User: The target is a bacterial oxidoreductase, possibly a single domain of it: MDLPDIYEFHGDWTTYVEELYEIYLETIVNDKTLKFENLPIRTRFKPMTDGKGYGFWHIISDGEEEDERDIDFRRCERLPWVHYCIKNAKQPPAPISWWKNKRGSKTHIVILNEDNGFVIILEERKDYYLLKTAYVARSRRLKDLKKERDKYWGL
The starting antibody Fv, numbered sequentially along its heavy (H:) and light (L:) chains, is: VH: QVQLPESGPRLVKPSETLSLTCSVSGEGGSIVNSRLTWIRQHPGKGLEWIGNIYSVELTKYSPSLKTRLTISIDTSKNQFYLRLNSATAADTAVYYCARSLYVLDPYGFLIAIIAVWGQGTTVTVSS VL: DIVMTQSPLSLPVTPGEPASISCRSSQSLVYSNGINFLDWYLQKPGQSPQLLIYLVSNRFSGVPDRFSGSGSGTYFTLKISRVEAEDVGVYYCMQDLVYPFTFGQGTKVEIK

Here is the predicted structure of the unmutated complex.
Amino acid sequence: MDLPDIYEFHGDWTTYVEELYEIYLETIVNDKTLKFENLPIRTRFKPMTDGKGYGFWHIISDGEEEDERDIDFRRCERLPWVHYCIKNAKQPPAPISWWKNKRGSKTHIVILNEDNGFVIILEERKDYYLLKTAYVARSRRLKDLKKERDKYWGL
Amino acid sequence: QVQLPESGPRLVKPSETLSLTCSVSGEGGSIVNSRLTWIRQHPGKGLEWIGNIYSVELTKYSPSLKTRLTISIDTSKNQFYLRLNSATAADTAVYYCARSLYVLDPYGFLIAIIAVWGQGTTVTVSS
Amino acid sequence: DIVMTQSPLSLPVTPGEPASISCRSSQSLVYSNGINFLDWYLQKPGQSPQLLIYLVSNRFSGVPDRFSGSGSGTYFTLKISRVEAEDVGVYYCMQDLVYPFTFGQGTKVEIK
């Protein structure tokens, strides 16, 4: 399977956000075959906003504070890429690769599509990975990410 | 209360296309953000899951039916459809549409369950 | 495909007595956190199936507390503590862990 097309914003936010949520529900929440390193992917539901789960809003928004999150339309349009990139993440060399990044007591999995700079962050749990966020890395950040990956793998 | 009546021809000739409509109505009956399902029950036998759809036309099909099967949706009519090409006698069944509800598992993760069923419609494939 | 096997296939009962139905899966139904994706349905005579129990042991809205479910992994049980006349019909277990979703063959519960 090739990388899916972006789901372009068509000018009506009210309809578009519902369509995005269906993509999120079917491709991430409901697809129990979606795994990283043989463990399932889960997303947080609470707190819920406007009938939609916390994990959904975090994937499509920029910002760290709940009440200060801004919708990021580039992330919205690339929501279909999340499933594809998790499913196809491999040890480098590969178009989509992953590595671990430890921050204090938590371990994150970073998944990078180096062709387009799309990044997914998972948090490692005992028997699943928690999907934290996804974003598009700009050229400077993309360079830094590639260095982190190469250092992790000894490349 | 949500209702999901199935409708369509009750008799289909072999090699023709089986086509059914599920019309969803009632309070809270929008098909948006709903996992919508077709299930069938063969005479004197158990239940068989056919497939799911969402309003953005994300589908999952039973592997045994996939090559003949199309499930589609029309949000403006609040309906979804089953189309099964090249019907055979083995396709004779009661066909149900169903809607999933979302609940939380004991750890607070969202899951879908098939909870609301239509009344079923019998389709006979016979010459 | 995960094969679901029910026992018994026919269960004659006397009202007021307990009933027990088992369901086995050909693969583990465990997902994350030990959660098992196993549901129970009842199809009363002339009716469509109705959900009784989801995730092994959670009664769906409106389901009487005489119905209970248990089990894990590949073996599950539905119990009716005191069968009533309205409980007759065919009971199905179903797994919704992986596509295609699959049902057991059914257990027909009927009055002796």

Advisor: All structures and binding effects here are computed, not measured.

User: Is H:leucine 58 to asparagine predicted to outperform the starting design?

Advisor: No, it underperforms badly. H:Leu58, in CDR-H2, packs against the target's helical Glu26, and the mutant cannot be placed reliably. A polar amide may be a poor substitute for that nonpolar contact.

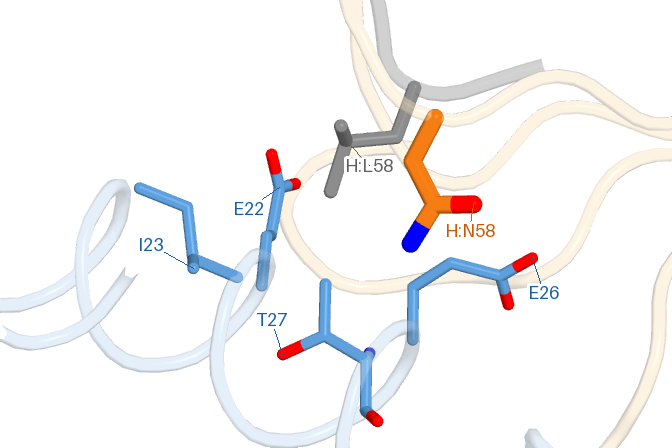
H:leucine 58 to asparagine overlaid on the earlier pose, with the old side chain gray, the new one orange, and target residues including Glu26 blue. Dashes in these pictures mark polar contacts in a single prediction; some don't hold up in repeat predictions, and the text doesn't count them.

User: What is expected from L:serine 32 to tyrosine with L:aspartate 96 to tryptophan?

Advisor: Probably much weaker binding. L:Ser32 hydrogen-bonds to target Arg42 and touches Tyr128, while L:Asp96 makes a backbone hydrogen bond to target Lys32. The mutant's position is uncertain. Either large ring could crowd the interface.

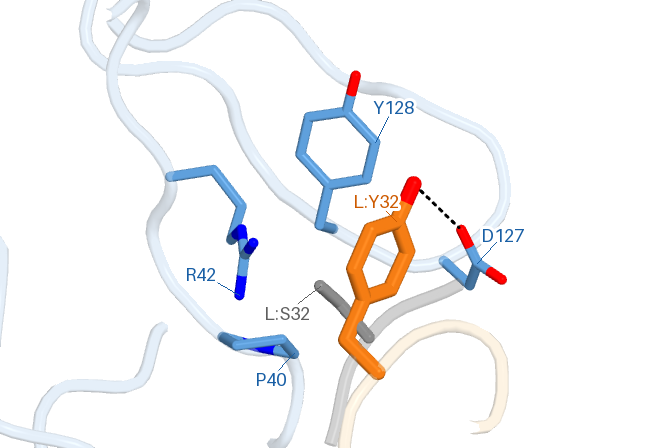
L:serine 32 to tyrosine near target Pro40, Arg42, Asp127 and Tyr128.

User: True or false: combining H:tyrosine 54 to serine, H:serine 55 to histidine, H:lysine 60 to tyrosine and L:tyrosine 31 to serine changes predicted binding very little.

Advisor: False; it deteriorates sharply. H:Tyr54 lies across target Glu22, Leu25 and Glu26 and hydrogen-bonds to Asn30. H:Ser55 hydrogen-bonds to Glu22, H:Lys60 grazes Glu26, and L:Tyr31 rests on Lys32, Pro40 and Arg42. No dependable complex emerges, and no single mutation can be blamed.

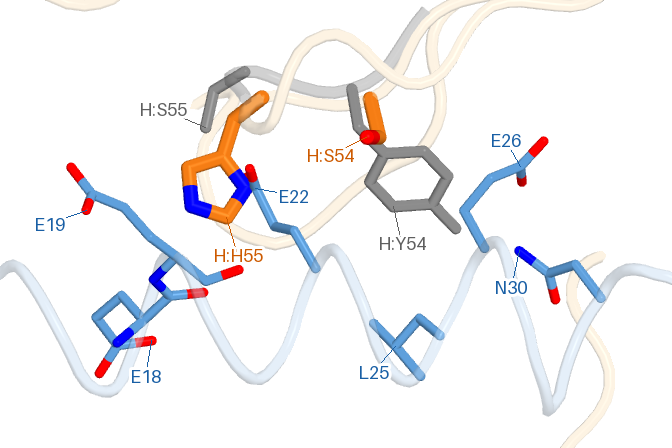
H:tyrosine 54 to serine and H:serine 55 to histidine overlaid on the earlier pose, near target Glu22, Leu25, Glu26 and Asn30.

User: True or false: L:tyrosine 31 to glutamine is predicted to bind less tightly than the starting design.

Advisor: True. Glutamine keeps contact with target Lys32 and hydrogen-bonds to its backbone, but loses Pro40 and Arg42. Although H:Tyr54 gains a hydrogen bond to Glu26, the ring's broad packing seems worth more.

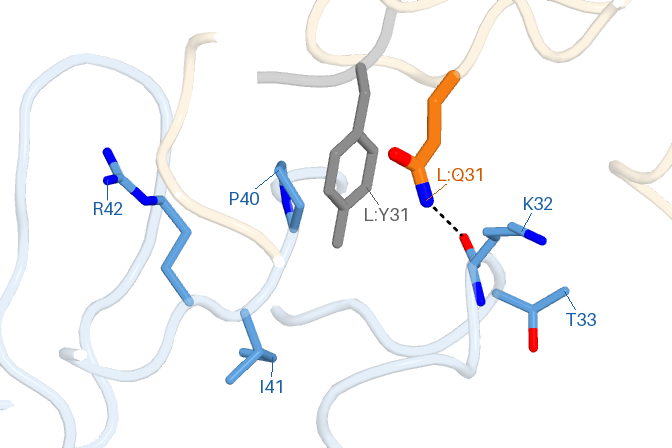
L:tyrosine 31 to glutamine near target Lys32, Pro40 and Arg42.

User: Should L:asparagine 33 to glycine outperform the starting design?

Advisor: Yes, it is predicted to, and becomes the best design so far. Both residues make a backbone hydrogen bond to target Asp127, so contacts don't explain the gain. A smaller residue may sit more easily in CDR-L1.

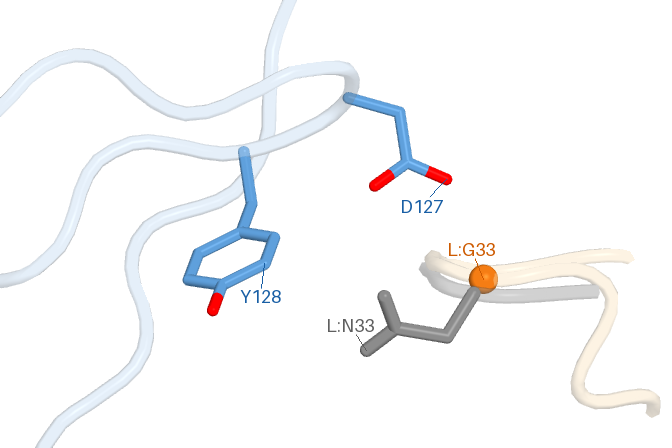
L:asparagine 33 to glycine beside target Asp127 and Tyr128.

User: What is the expected outcome of H:asparagine 33 to glycine?

Advisor: Probably improved binding, so it is kept too. This CDR-H1 position retains its backbone hydrogen bond to target Glu22 but gives up a hydrogen bond to Glu18 and packing on Tyr21 and Glu22. H:Tyr54 also leaves Leu25. These losses don't account for an improvement; perhaps glycine relieves strain.

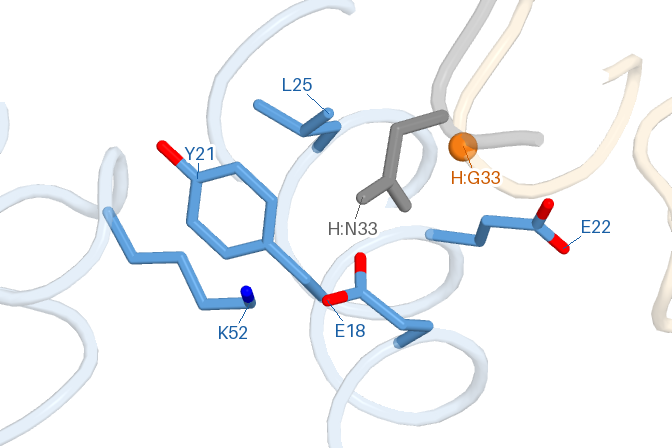
H:asparagine 33 to glycine near target Glu18, Tyr21 and Glu22.

User: True or false: H:valine 32 to aspartate, H:leucine 104 to tyrosine, L:tyrosine 31 to histidine and L:tyrosine 99 to leucine together leave predicted binding much the same.

Advisor: False; it falls steeply, with no trustworthy placement. H:Val32 packs on target Glu18, H:Leu104 on Phe45, and L:Tyr31 on Lys32, Pro40 and Arg42, while L:Tyr99 hydrogen-bonds to Glu26. Aspartate could repel Glu18, and leucine lacks tyrosine's hydroxyl, but the effects can't be separated.

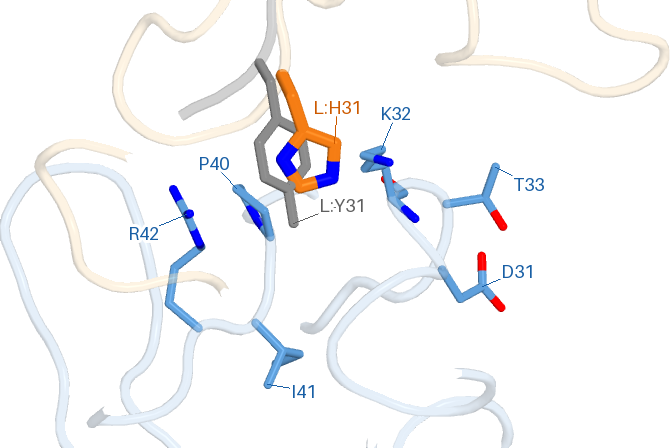
L:tyrosine 31 to histidine overlaid on the earlier pose, near target Lys32, Pro40 and Arg42.

User: True or false: H:serine 55 to glycine with L:isoleucine 35 to leucine is expected to bind less tightly than the best design so far.

Advisor: True, far less tightly, and the mutant's orientation is unresolved. H:Ser55 holds target Glu22 through both backbone and hydroxyl, whereas L:Ile35 has no lasting target contact. Losing the hydroxyl is the likelier cause, though it isn't tested alone.

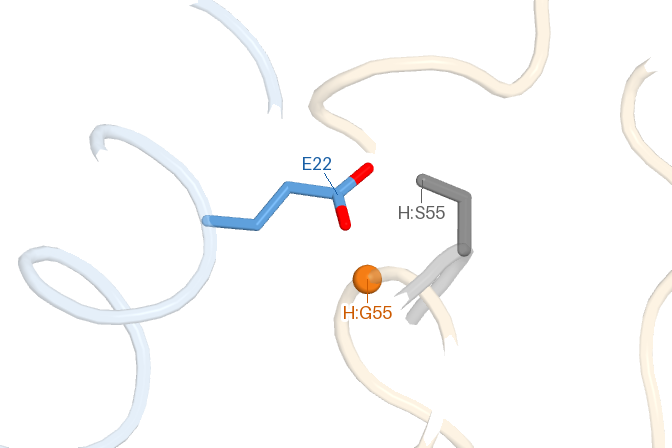
H:serine 55 to glycine overlaid on the earlier pose, beside target Glu22.

User: Is H:serine 34 to glutamine predicted to beat the best design so far?

Advisor: No, it is on par and isn't adopted. Either residue only skims target Glu22. Elsewhere, L:Tyr99 gains packing on Glu26, while L:Asp96 loses its backbone bond to Lys32.

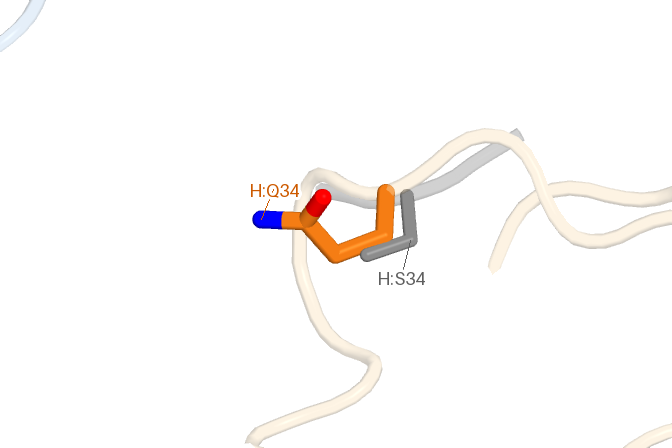
H:serine 34 to glutamine, with no target residue close enough to draw.

User: What is expected when H:serine 34 to glutamine is paired with H:tyrosine 107 to glutamate?

Advisor: Probably improved binding, and both are carried forward. H:Gln34 still skims target Glu22 and is neutral alone, which points to H:Glu107 in CDR-H3. It replaces a tyrosine without steady target contact, yet lies near the like-charged Asp127, so the benefit may be indirect. H:Leu110 gains packing on target Val29 and L:Ser32 a hydrogen bond to Arg42, while L:Asp96 again releases Lys32.

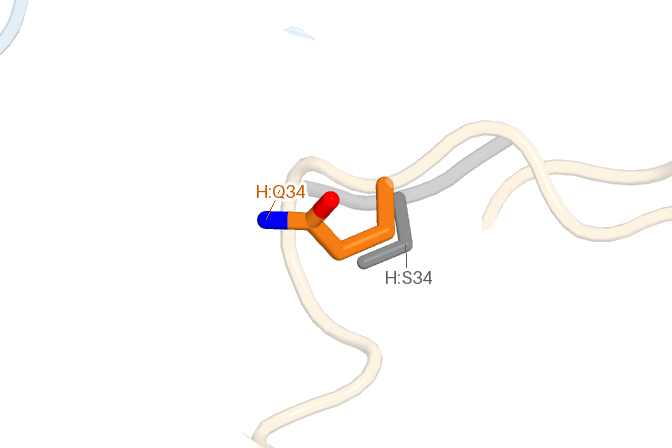
H:serine 34 to glutamine in the double mutant, with no target residue near enough to show.

User: True or false: H:glutamine 34 to asparagine, H:tyrosine 54 to asparagine, H:valine 56 to histidine and H:phenylalanine 109 to glutamate together hardly alter predicted binding.

Advisor: False; it worsens greatly, and the complex can't be modelled with confidence. H:Gln34 is peripheral, but H:Tyr54 and H:Val56 cover the target helix from Glu19 to Asn30, and H:Phe109 packs on Arg42, Thr43 and Tyr128. Polar replacements plausibly undermine both patches.

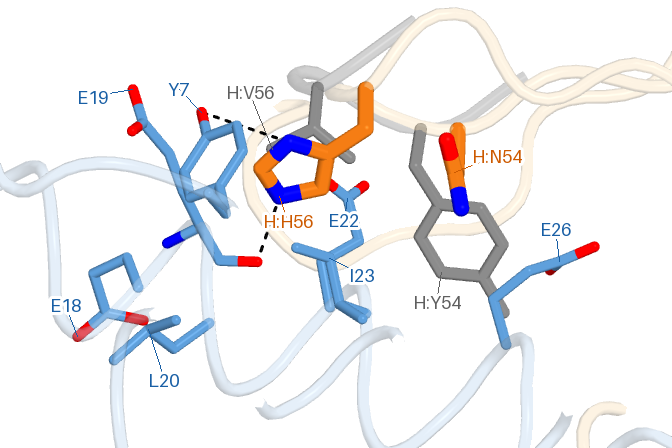
H:valine 56 to histidine and H:tyrosine 54 to asparagine near target Glu19, Glu22 and Glu26.

User: True or false: L:serine 32 to arginine is predicted to bind less tightly than the best design so far.

Advisor: True, much less tightly. Serine touches target Pro40 and hydrogen-bonds to Arg42. Arginine packs on Pro40, Arg42 and Tyr128 and forms a salt bridge with Asp127, but brings its positive charge close to Arg42. Repulsion or bulk probably outweighs the additions.

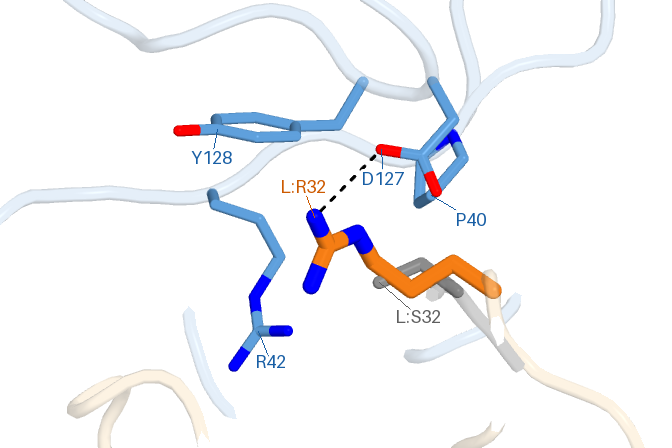
L:serine 32 to arginine among target Pro40, Arg42, Asp127 and Tyr128.

User: Should L:glycine 33 to alanine outperform the best design so far?

Advisor: No, predicted binding is comparable, so glycine stays. Alanine packs on target Asp127 in place of the backbone hydrogen bond, and L:Ser32 loses its bond to Arg42. A small residue seems to matter more here than the bond to Asp127.

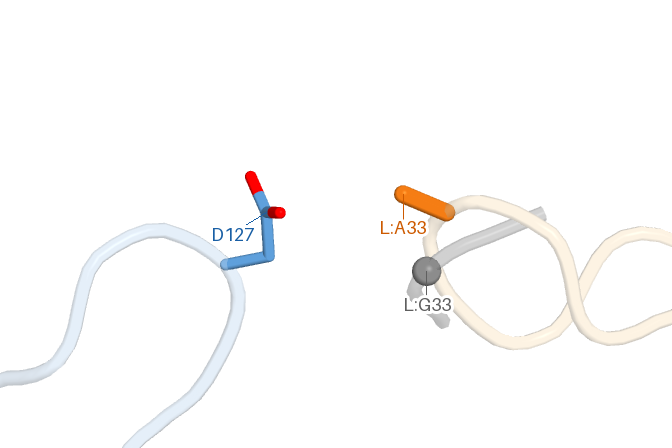
L:glycine 33 to alanine beside target Asp127.

User: What is expected from H:valine 32 to isoleucine, H:leucine 101 to aspartate, H:isoleucine 111 to valine and L:serine 32 to valine together?

Advisor: Probably improved binding, and all four are kept. L:Val32 trades serine's hydrogen bond for packing across target Pro40, Arg42, Asp127 and Tyr128. H:Ile32 still packs on Glu18, H:Val111 loses a faint touch on Arg42, and H:101 has no steady target contact either way. H:Val56 gains target Tyr7, while L:Tyr31 leaves Arg42. The compact, uncharged L:Val32 may fit where larger residues don't, but its share isn't isolated.

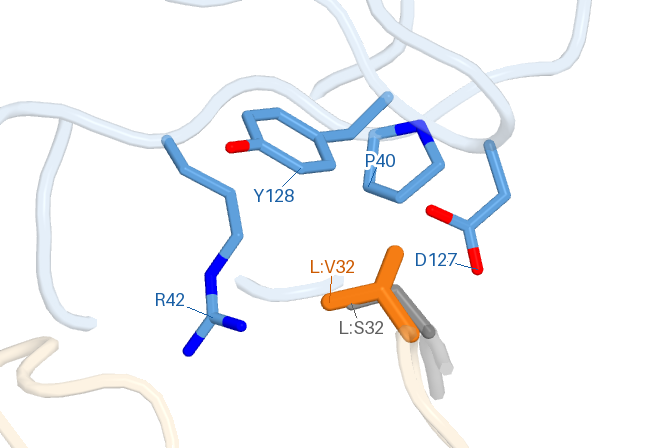
L:serine 32 to valine among target Pro40, Arg42, Asp127 and Tyr128.

User: True or false: H:tyrosine 102 to phenylalanine changes predicted binding very little.

Advisor: False; it deteriorates. This CDR-H3 ring still packs on target Leu25 and now on Asn30, but the hydrogen bond to Asn30 is gone. Since only the hydroxyl is removed, that bond probably matters.

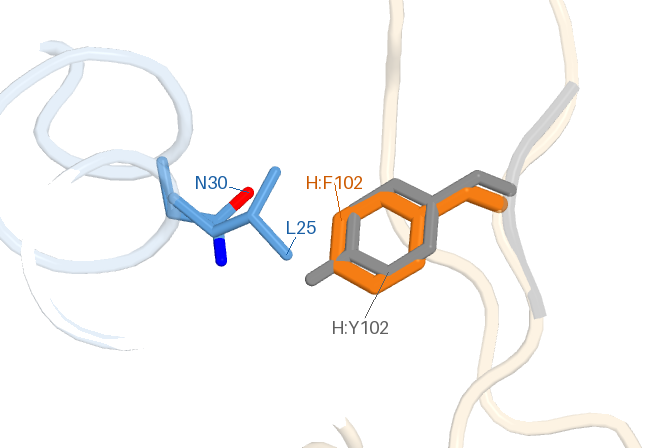
H:tyrosine 102 to phenylalanine beside target Leu25 and Asn30.

User: True or false: H:glutamate 57 to glycine is expected to bind less tightly than the best design so far.

Advisor: False; binding is roughly equal, and glutamate stays. Neither residue holds a steady target contact, and the neighboring H:Val56 gains packing on target Ile23 without evident benefit.

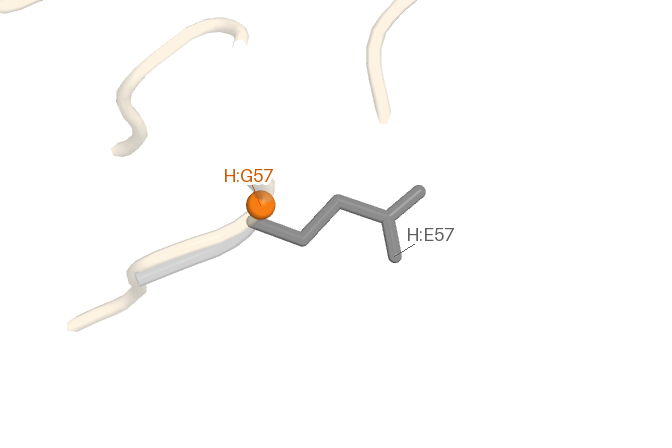
H:glutamate 57 to glycine, with no target residue within drawing range.

User: Which design is best overall?

Advisor: The one carrying H:Ile32, H:Gly33, H:Gln34, H:Asp101, H:Glu107, H:Val111, L:Val32 and L:Gly33. It is predicted to bind far better than the start, with a confidently modelled interface. Its sequence is: VH: QVQLPESGPRLVKPSETLSLTCSVSGEGGSIIGQRLTWIRQHPGKGLEWIGNIYSVELTKYSPSLKTRLTISIDTSKNQFYLRLNSATAADTAVYYCARSDYVLDPEGFLVAIIAVWGQGTTVTVSS VL: DIVMTQSPLSLPVTPGEPASISCRSSQSLVYVGGINFLDWYLQKPGQSPQLLIYLVSNRFSGVPDRFSGSGSGTYFTLKISRVEAEDVGVYYCMQDLVYPFTFGQGTKVEIK

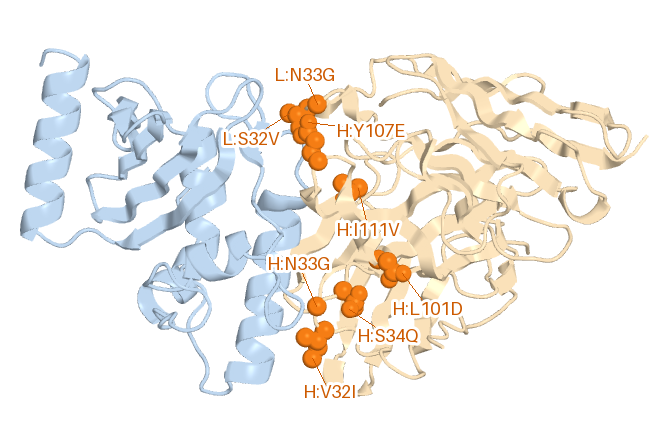
The final complex, with the target pale blue, the binder pale orange and side chains that differ from the start as orange spheres.

User: What does this target want from a binder?

Advisor: Along its acidic helix, the predictions favor nonpolar packing combined with hydroxyls. H:Ile32, H:Val56 and H:Leu58 cover target Glu18, Glu19, Glu22, Ile23 and Glu26. H:Ser55 hydrogen-bonds to Glu22, H:Tyr54 and L:Tyr99 to Glu26, and H:Tyr54 and H:Tyr102 to Asn30. Single mutants support H:Leu58 and H:Tyr102 most directly.

Around target Arg42, they favor acidic partners, with H:Asp105 and H:Glu107 forming salt bridges in the final model, and packing from H:Phe109 and a compact L:Val32. Target Phe45 takes H:Leu104 and H:Leu110, while Lys32 takes L:Tyr31, L:Phe37 and L:Leu97. Glycine suits H:33, and glycine or alanine suits L:33.

They disfavor a large, positive side chain at L:32, asparagine at H:58, glutamine in place of the L:Tyr31 ring, and removal of the H:Tyr102 hydroxyl.